# Nanobody substitutions at an arginine-rich site on a folate-pathway kinase

A helical arginine, held by glutamates and a tyrosine of the starting nanobody, stood out at this site, between an exposed helix face and a basic loop. The target was 2-amino-4-hydroxy-6-hydroxymethyldihydropteridine diphosphokinase from Thermaceae.

Target sequence: MHRYAIALGSNLGDRLAYLRQGLALLLQRTDAFELCSSQVYDTDPVGGPEGQNTYLNAAVTFKSRLEPPVLLEHLLAIERQAGRKRHRPNEPRTLDLDLLLCDALRLQTPALTLPHPRMHLRAFVLVPLAEIAPDWVVPGLEQSVGALQARLGTAGVRPTGLRL

Starting nanobody (VHH): QVQLVESGGGMVQPGGSLRLSCAASGFTFRLFEMSWVRRAPGKGPEWVSTIGGYLGITYYADSVKGRFTISRDNAKNTLYLQMNSLKPEDTALYYCAREAYYSDRDVEYDHWGQGTQVTVSS

All structures and binding outcomes here were predictions, with no affinity measurements behind them. Numbering ran sequentially along each chain, without an antibody scheme. Each variant was made from the working design, the best nanobody so far, and compared with it.

## 1. G52D + L55V

In the binder's CDR2, G52 grazed target E73, while L55 packed against V70, E73 and H74 and hydrogen-bonded to E73 through its backbone. The pair was predicted to be strongly deleterious, and no reliable pose emerged. Aspartate may have repelled E73, or valine may have covered the helix less well.

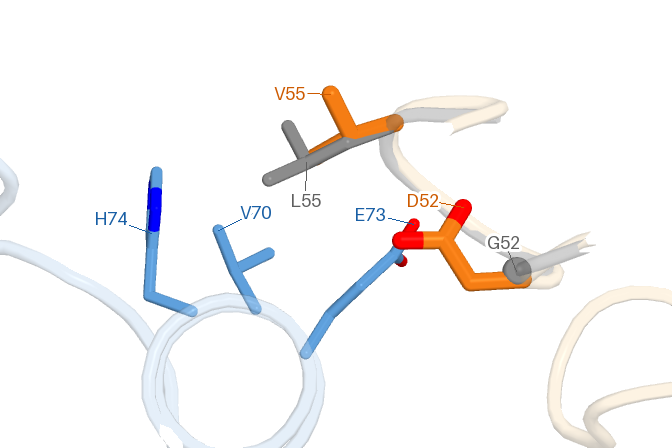
L55V + G52D laid onto the earlier pose near target V70, E73 and H74, with old side chains gray, new ones orange and target residues blue. These views use one predicted model apiece and draw its polar contacts as dashes; a bond that most other predictions lack is treated as absent in the text.

## 2. E33A + V107S

E33 in CDR1 lay against target L76 and formed a salt bridge with R80. V107 in CDR3 touched target R86 and H87, sharing a backbone hydrogen bond with R86. The substitutions were expected to hurt. The binding mode was uncertain, but both smaller side chains plausibly gave up packing, and alanine removed a charge partner for R80.

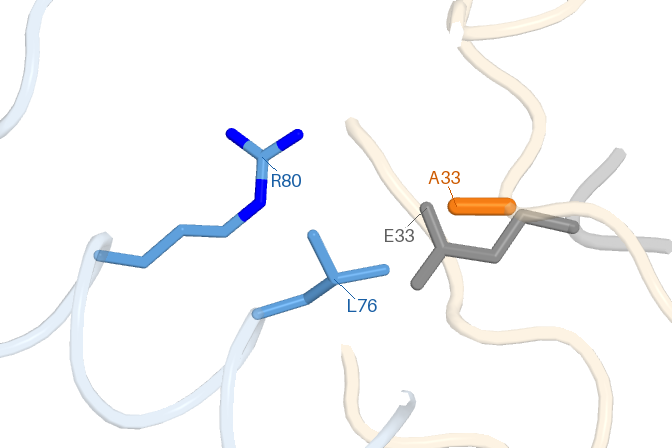
E33A beside target L76 and R80.

## 3. F32V + Y59E

F32 in CDR1 rested on target P110 and A111, and Y59 in CDR2 packed against and hydrogen-bonded to target R80. This variant was predicted to be deleterious and could not be placed confidently. Any attraction between glutamate and R80 apparently failed to offset the lost aromatic surfaces.

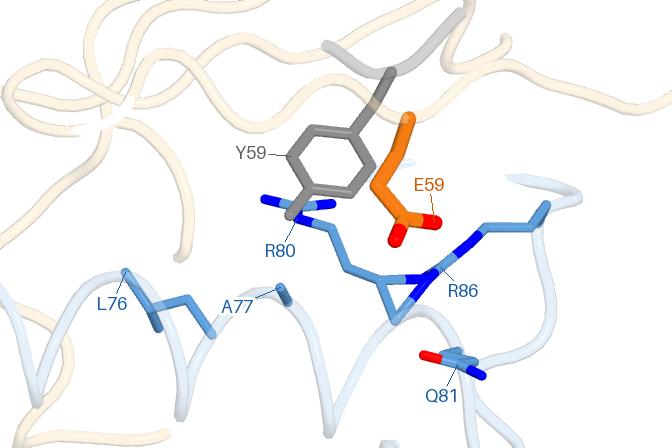
Y59E with target A77, R80, Q81 and R86.

## 4. L55Q + Y101S

Binder L55 covered target V70, E73 and H74, while Y101 in CDR3 met L72 and L76. Replacing both was expected to hurt, and the pose was unresolved. More polar side chains probably suited these largely hydrophobic contacts poorly, though neither substitution was tested alone.

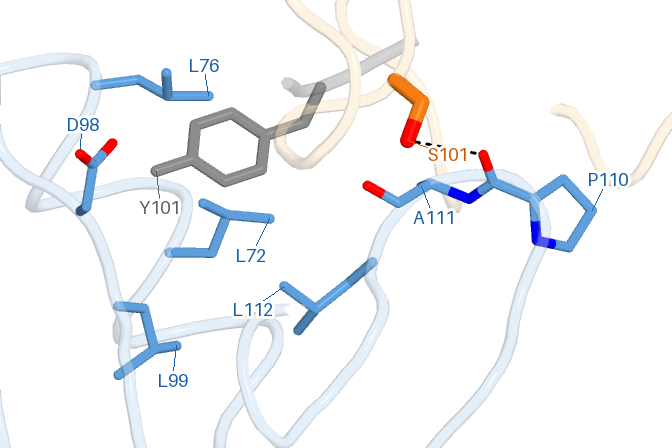
Y101S among target L72, L76, A111 and L112.

## 5. G52N + E99H + V107Q

E99 in CDR3 formed a salt bridge with target R80 and a hydrogen bond with H87. Binder G52 bordered target E73, and binder V107 leaned on R86 and H87. The combination was predicted to be strongly deleterious. Without a dependable structure, loss of the salt bridge was only one candidate cause.

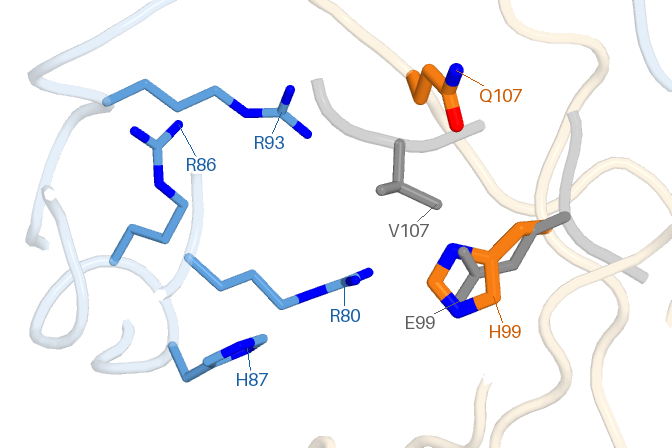
E99H + V107Q near target R80, R86, H87 and R93.

## 6. E99R

Binder E99, the partner of target R80 and H87, was changed alone. The charge reversal was expected to hurt. No trustworthy pose resulted, but turning an ion pair into neighbouring positive charges offered a likely explanation.

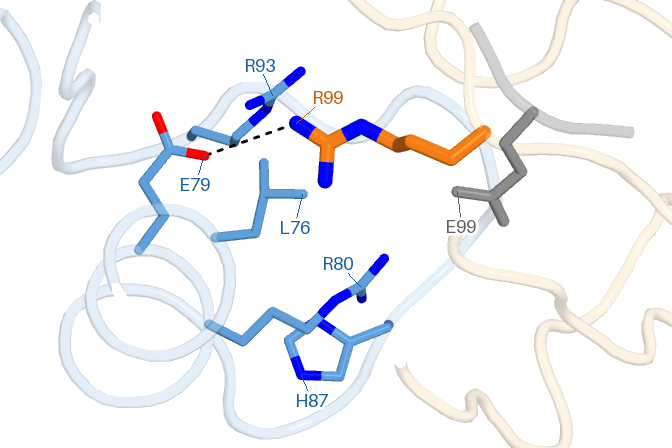
E99R with target E79, R80, H87 and R93.

## 7. F32I + G53K

Binder F32 lay on target P110 and A111, and G53 in CDR2 brushed E73. The prediction was strongly deleterious, with no settled binding mode. Isoleucine may have fitted worse than the flat ring, or the CDR2 turn may have needed glycine's backbone freedom.

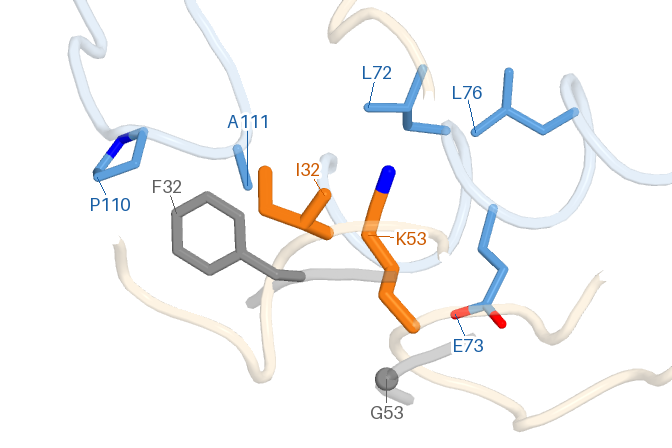
G53K + F32I near target E73, P110 and A111.

## 8. Y54L

Y54 in CDR2 packed against target P69 and V70, with a backbone hydrogen bond to E73. The substitution was predicted to be beneficial and entered the working design. Leucine kept these contacts, suggesting that an aliphatic side chain sufficed for this nonpolar patch. Elsewhere, binder R105 gained packing and a salt bridge with target D96. The local contacts alone did not explain the gain.

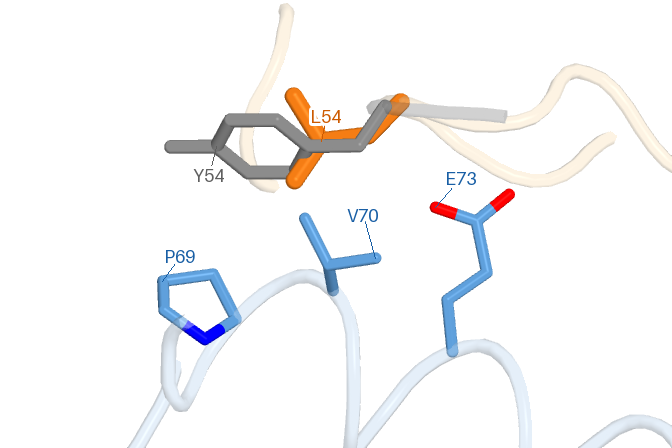
Y54L against target P69, V70 and E73.

## 9. E99V + D104I + V107G

Within CDR3, E99 paired with target R80, D104 formed salt bridges with R118 and R122, and V107 rested against R86 and H87. This set was expected to hurt greatly and yielded no credible pose. Removing both acids from a loop facing so many arginines probably contributed.

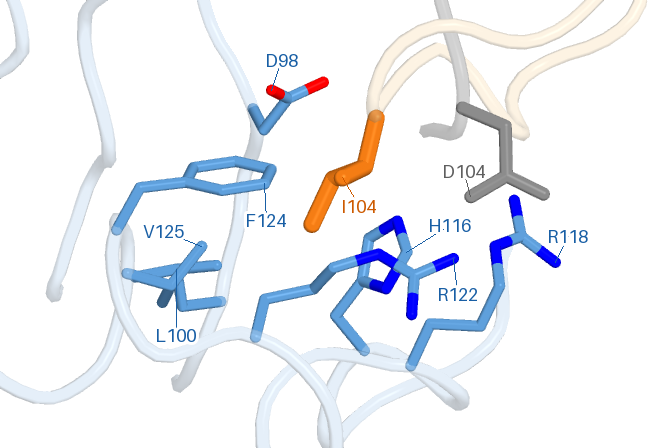
D104I near target H116, R118, R122 and F124.

## 10. R105Y

R105 in CDR3 packed against target R93, D96 and F124, formed a salt bridge with D96, and hydrogen-bonded through its backbone to R84 and R93. The change was predicted to be neutral and was not kept. Tyrosine made no persistent target contact, so the arginine's extensive network apparently contributed little net benefit.

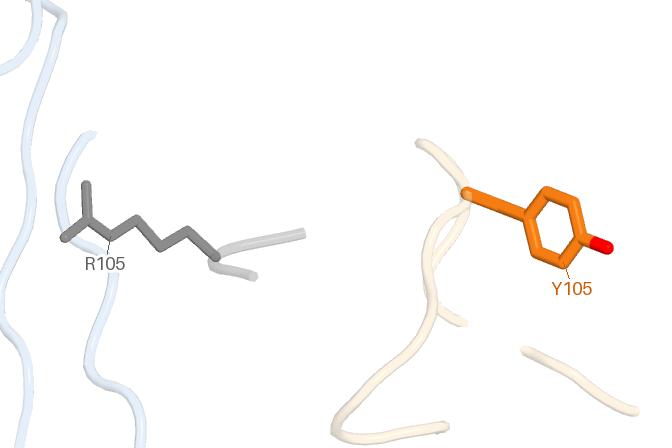
R105Y with the old binder laid onto the new pose and no target residue close enough to draw.

## 11. E33M + G53N + R105H

Binder E33 engaged target L76 and R80, G53 skimmed target E73, and R105 held its network around target D96. Together the substitutions were predicted to be strongly deleterious, leaving the pose in doubt. Since position 105 had tolerated tyrosine, suspicion fell more on the lost acid or glycine, although histidine could not be cleared.

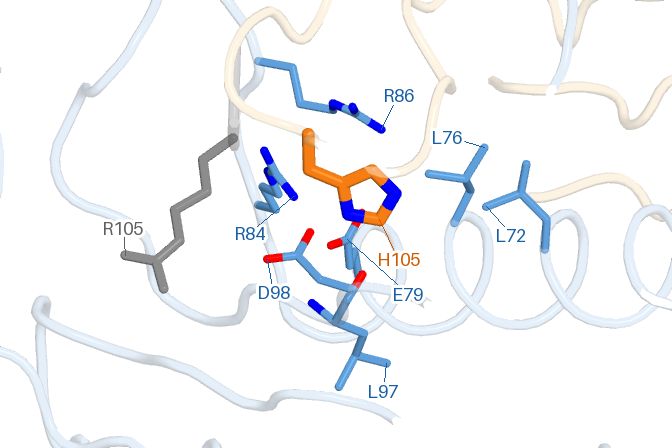
R105H with target E79, R84, R86 and D98.

## 12. G52F + Y102K + R105Y

Binder G52 only just reached target E73, Y102 in CDR3 had no consistent partner, and R105 still paired with target D96. The variant was expected to help and became the working design.

In a shifted pose, F52 packed across target E73, L76, A77 and R80. K102 formed salt bridges with target E79 and D98 and a hydrogen bond to the L97 backbone, although it approached the positive R84. Y105 made only glancing contacts. The backbone of binder G53 gained a hydrogen bond to E73, while binder L55, Y101 and V107 lost packing on target V70, L76 and R86, respectively. Covering the helix and reaching the acids plausibly outweighed those losses, but no single substitution could be credited.

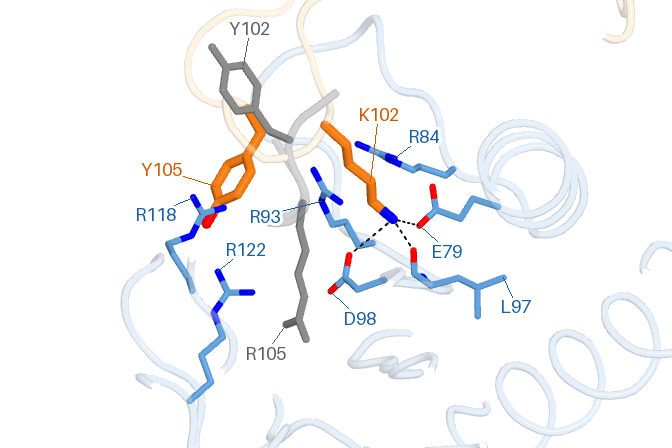
Y102K + R105Y with target E79, R84, R93, L97, D98, R118 and R122.

## 13. G53H + A100E

Binder G53 now hydrogen-bonded through its backbone to target E73, and A100 in CDR3 lightly touched R86. The pair was expected to hurt badly and gave no reliable complex. Every replacement of G53 had fared poorly, consistent with a turn that needed glycine, but each came with other substitutions.

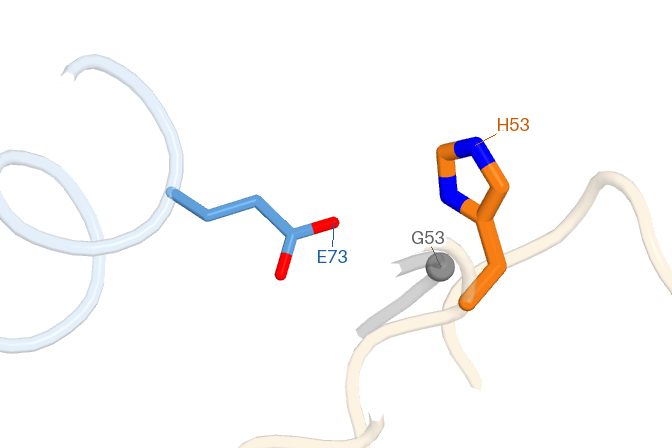
G53H beside target E73.

## 14. S103D + E108P

In CDR3, S103 made a backbone hydrogen bond to target R118, and E108 grazed R86 and H87. These substitutions were predicted to be beneficial, and both were carried forward. P108 packed against target H87 and R88, D103 merely brushed R118, and binder D104 regained a salt bridge with target R122. Proline may have stiffened the loop while adding packing, and aspartate may have suited the basic surroundings.

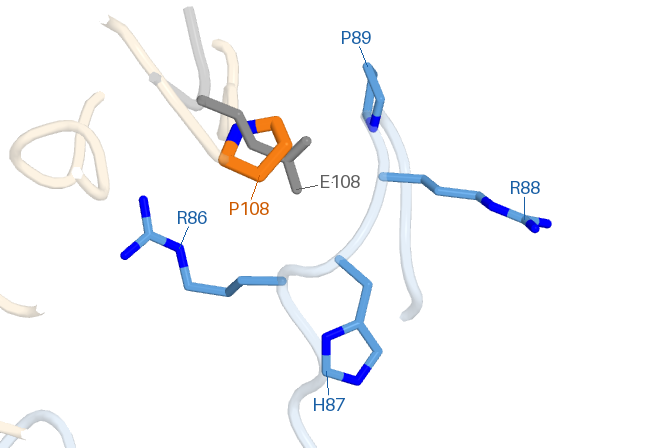
E108P along target R86, H87, R88 and P89.

## 15. F32Y + Y101R

Binder F32 sat on target P110 and A111, and Y101 by now lay against target A111 and L112. The predicted effect was neutral, so the working design stood. Y32 hydrogen-bonded to the P110 and A111 backbones, both new residues packed against A111, and binder D106 picked up target R93. The added bonds may simply have balanced the lost L112 contact.

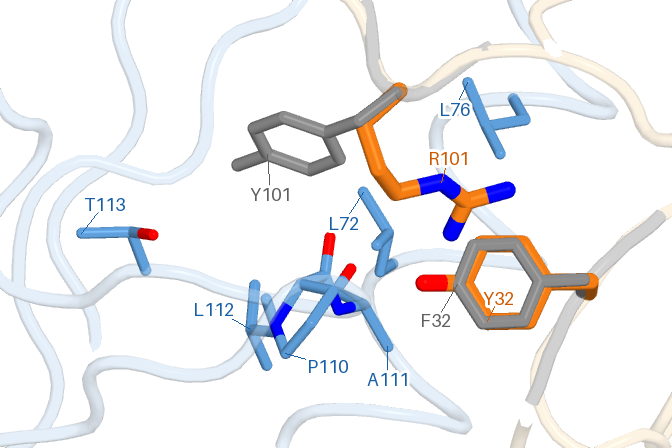
Y101R + F32Y near target P110, A111 and L112.

## 16. R30T + Y59R

R30 in CDR1 had marginal contact with target E73, while binder Y59 lay against R80. This variant was predicted to be strongly deleterious, and its placement was unclear. An arginine at 59 could have repelled R80, though losing R30 may also have mattered.

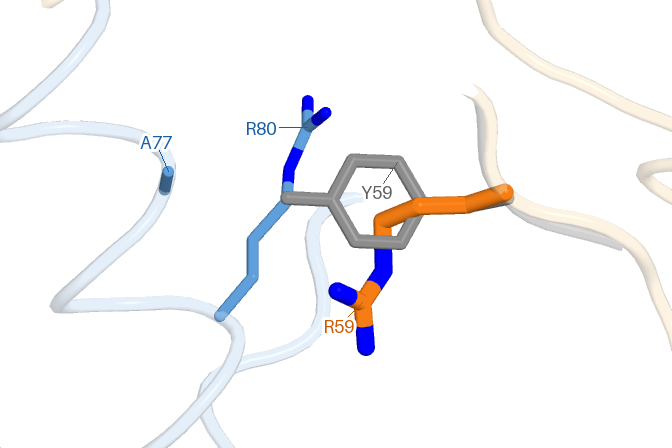
Y59R next to target A77 and R80.

## 17. A100K

The backbone of binder A100 hydrogen-bonded to target R86. Lysine was expected to hurt and was not adopted. K100 lost that bond and scarcely reached R86, although binder P108 gained packing there. A long, positive side chain probably fitted poorly beside the arginine; bulk could also have affected the earlier variant containing A100E.

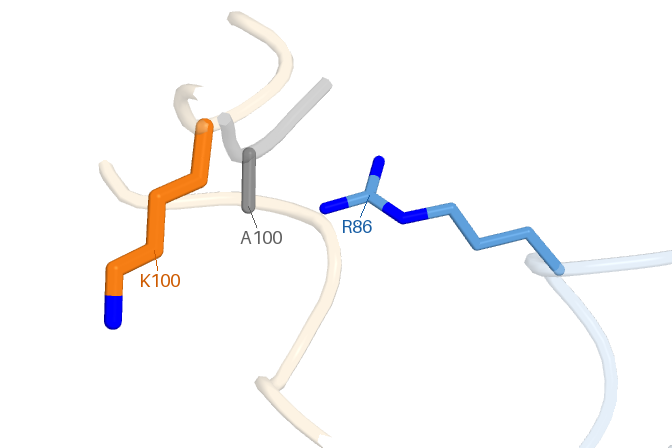
A100K beside target R86.

## The best design and what the target favored

Variant 14 was the best overall and was predicted to be far better than the start. It carried G52F + Y54L + Y102K + S103D + R105Y + E108P.

Final sequence: QVQLVESGGGMVQPGGSLRLSCAASGFTFRLFEMSWVRRAPGKGPEWVSTIFGLLGITYYADSVKGRFTISRDNAKNTLYLQMNSLKPEDTALYYCAREAYKDDYDVPYDHWGQGTQVTVSS

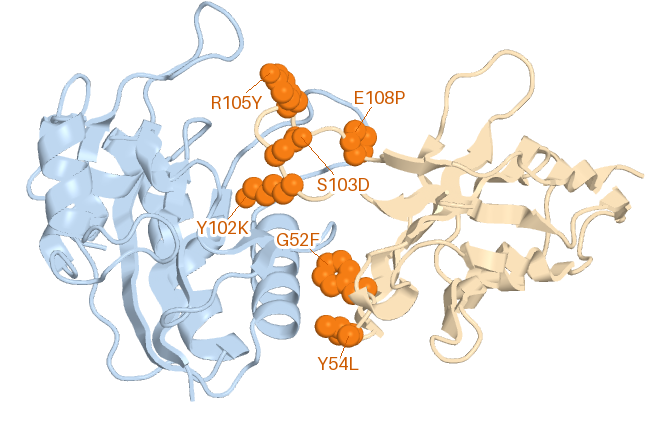
The final complex, with the target pale blue, the binder pale orange and side chains that differ from the start as orange spheres.

Along the target helix from P69 to R80, the predictions favored hydrophobic cover from binder F52, L54 and L55, with CDR2 backbone hydrogen bonds to target E73 and probably a glycine at 53. Target R80 was best served by an acid at binder position 99 and a tyrosine at 59. Binder aromatics at 32 and 101 covered target P110 to L112, where some variation was tolerated.

In CDR3, the predictions favored locally matched charges: K102 toward target E79 and D98, D104 toward target R122, and D106 toward target R86. A small residue at binder position 100 and proline at 108 suited the basic loop, whereas arginine at 105 was dispensable.

The predictions argued against positive side chains facing target R80 or R86, stripping acids from the arginine contacts, and trimming hydrophobic contacts. Only Y54L, E99R, A100K and R105Y were examined alone, so the other preferences remained inferences from combined substitutions and modelled contacts.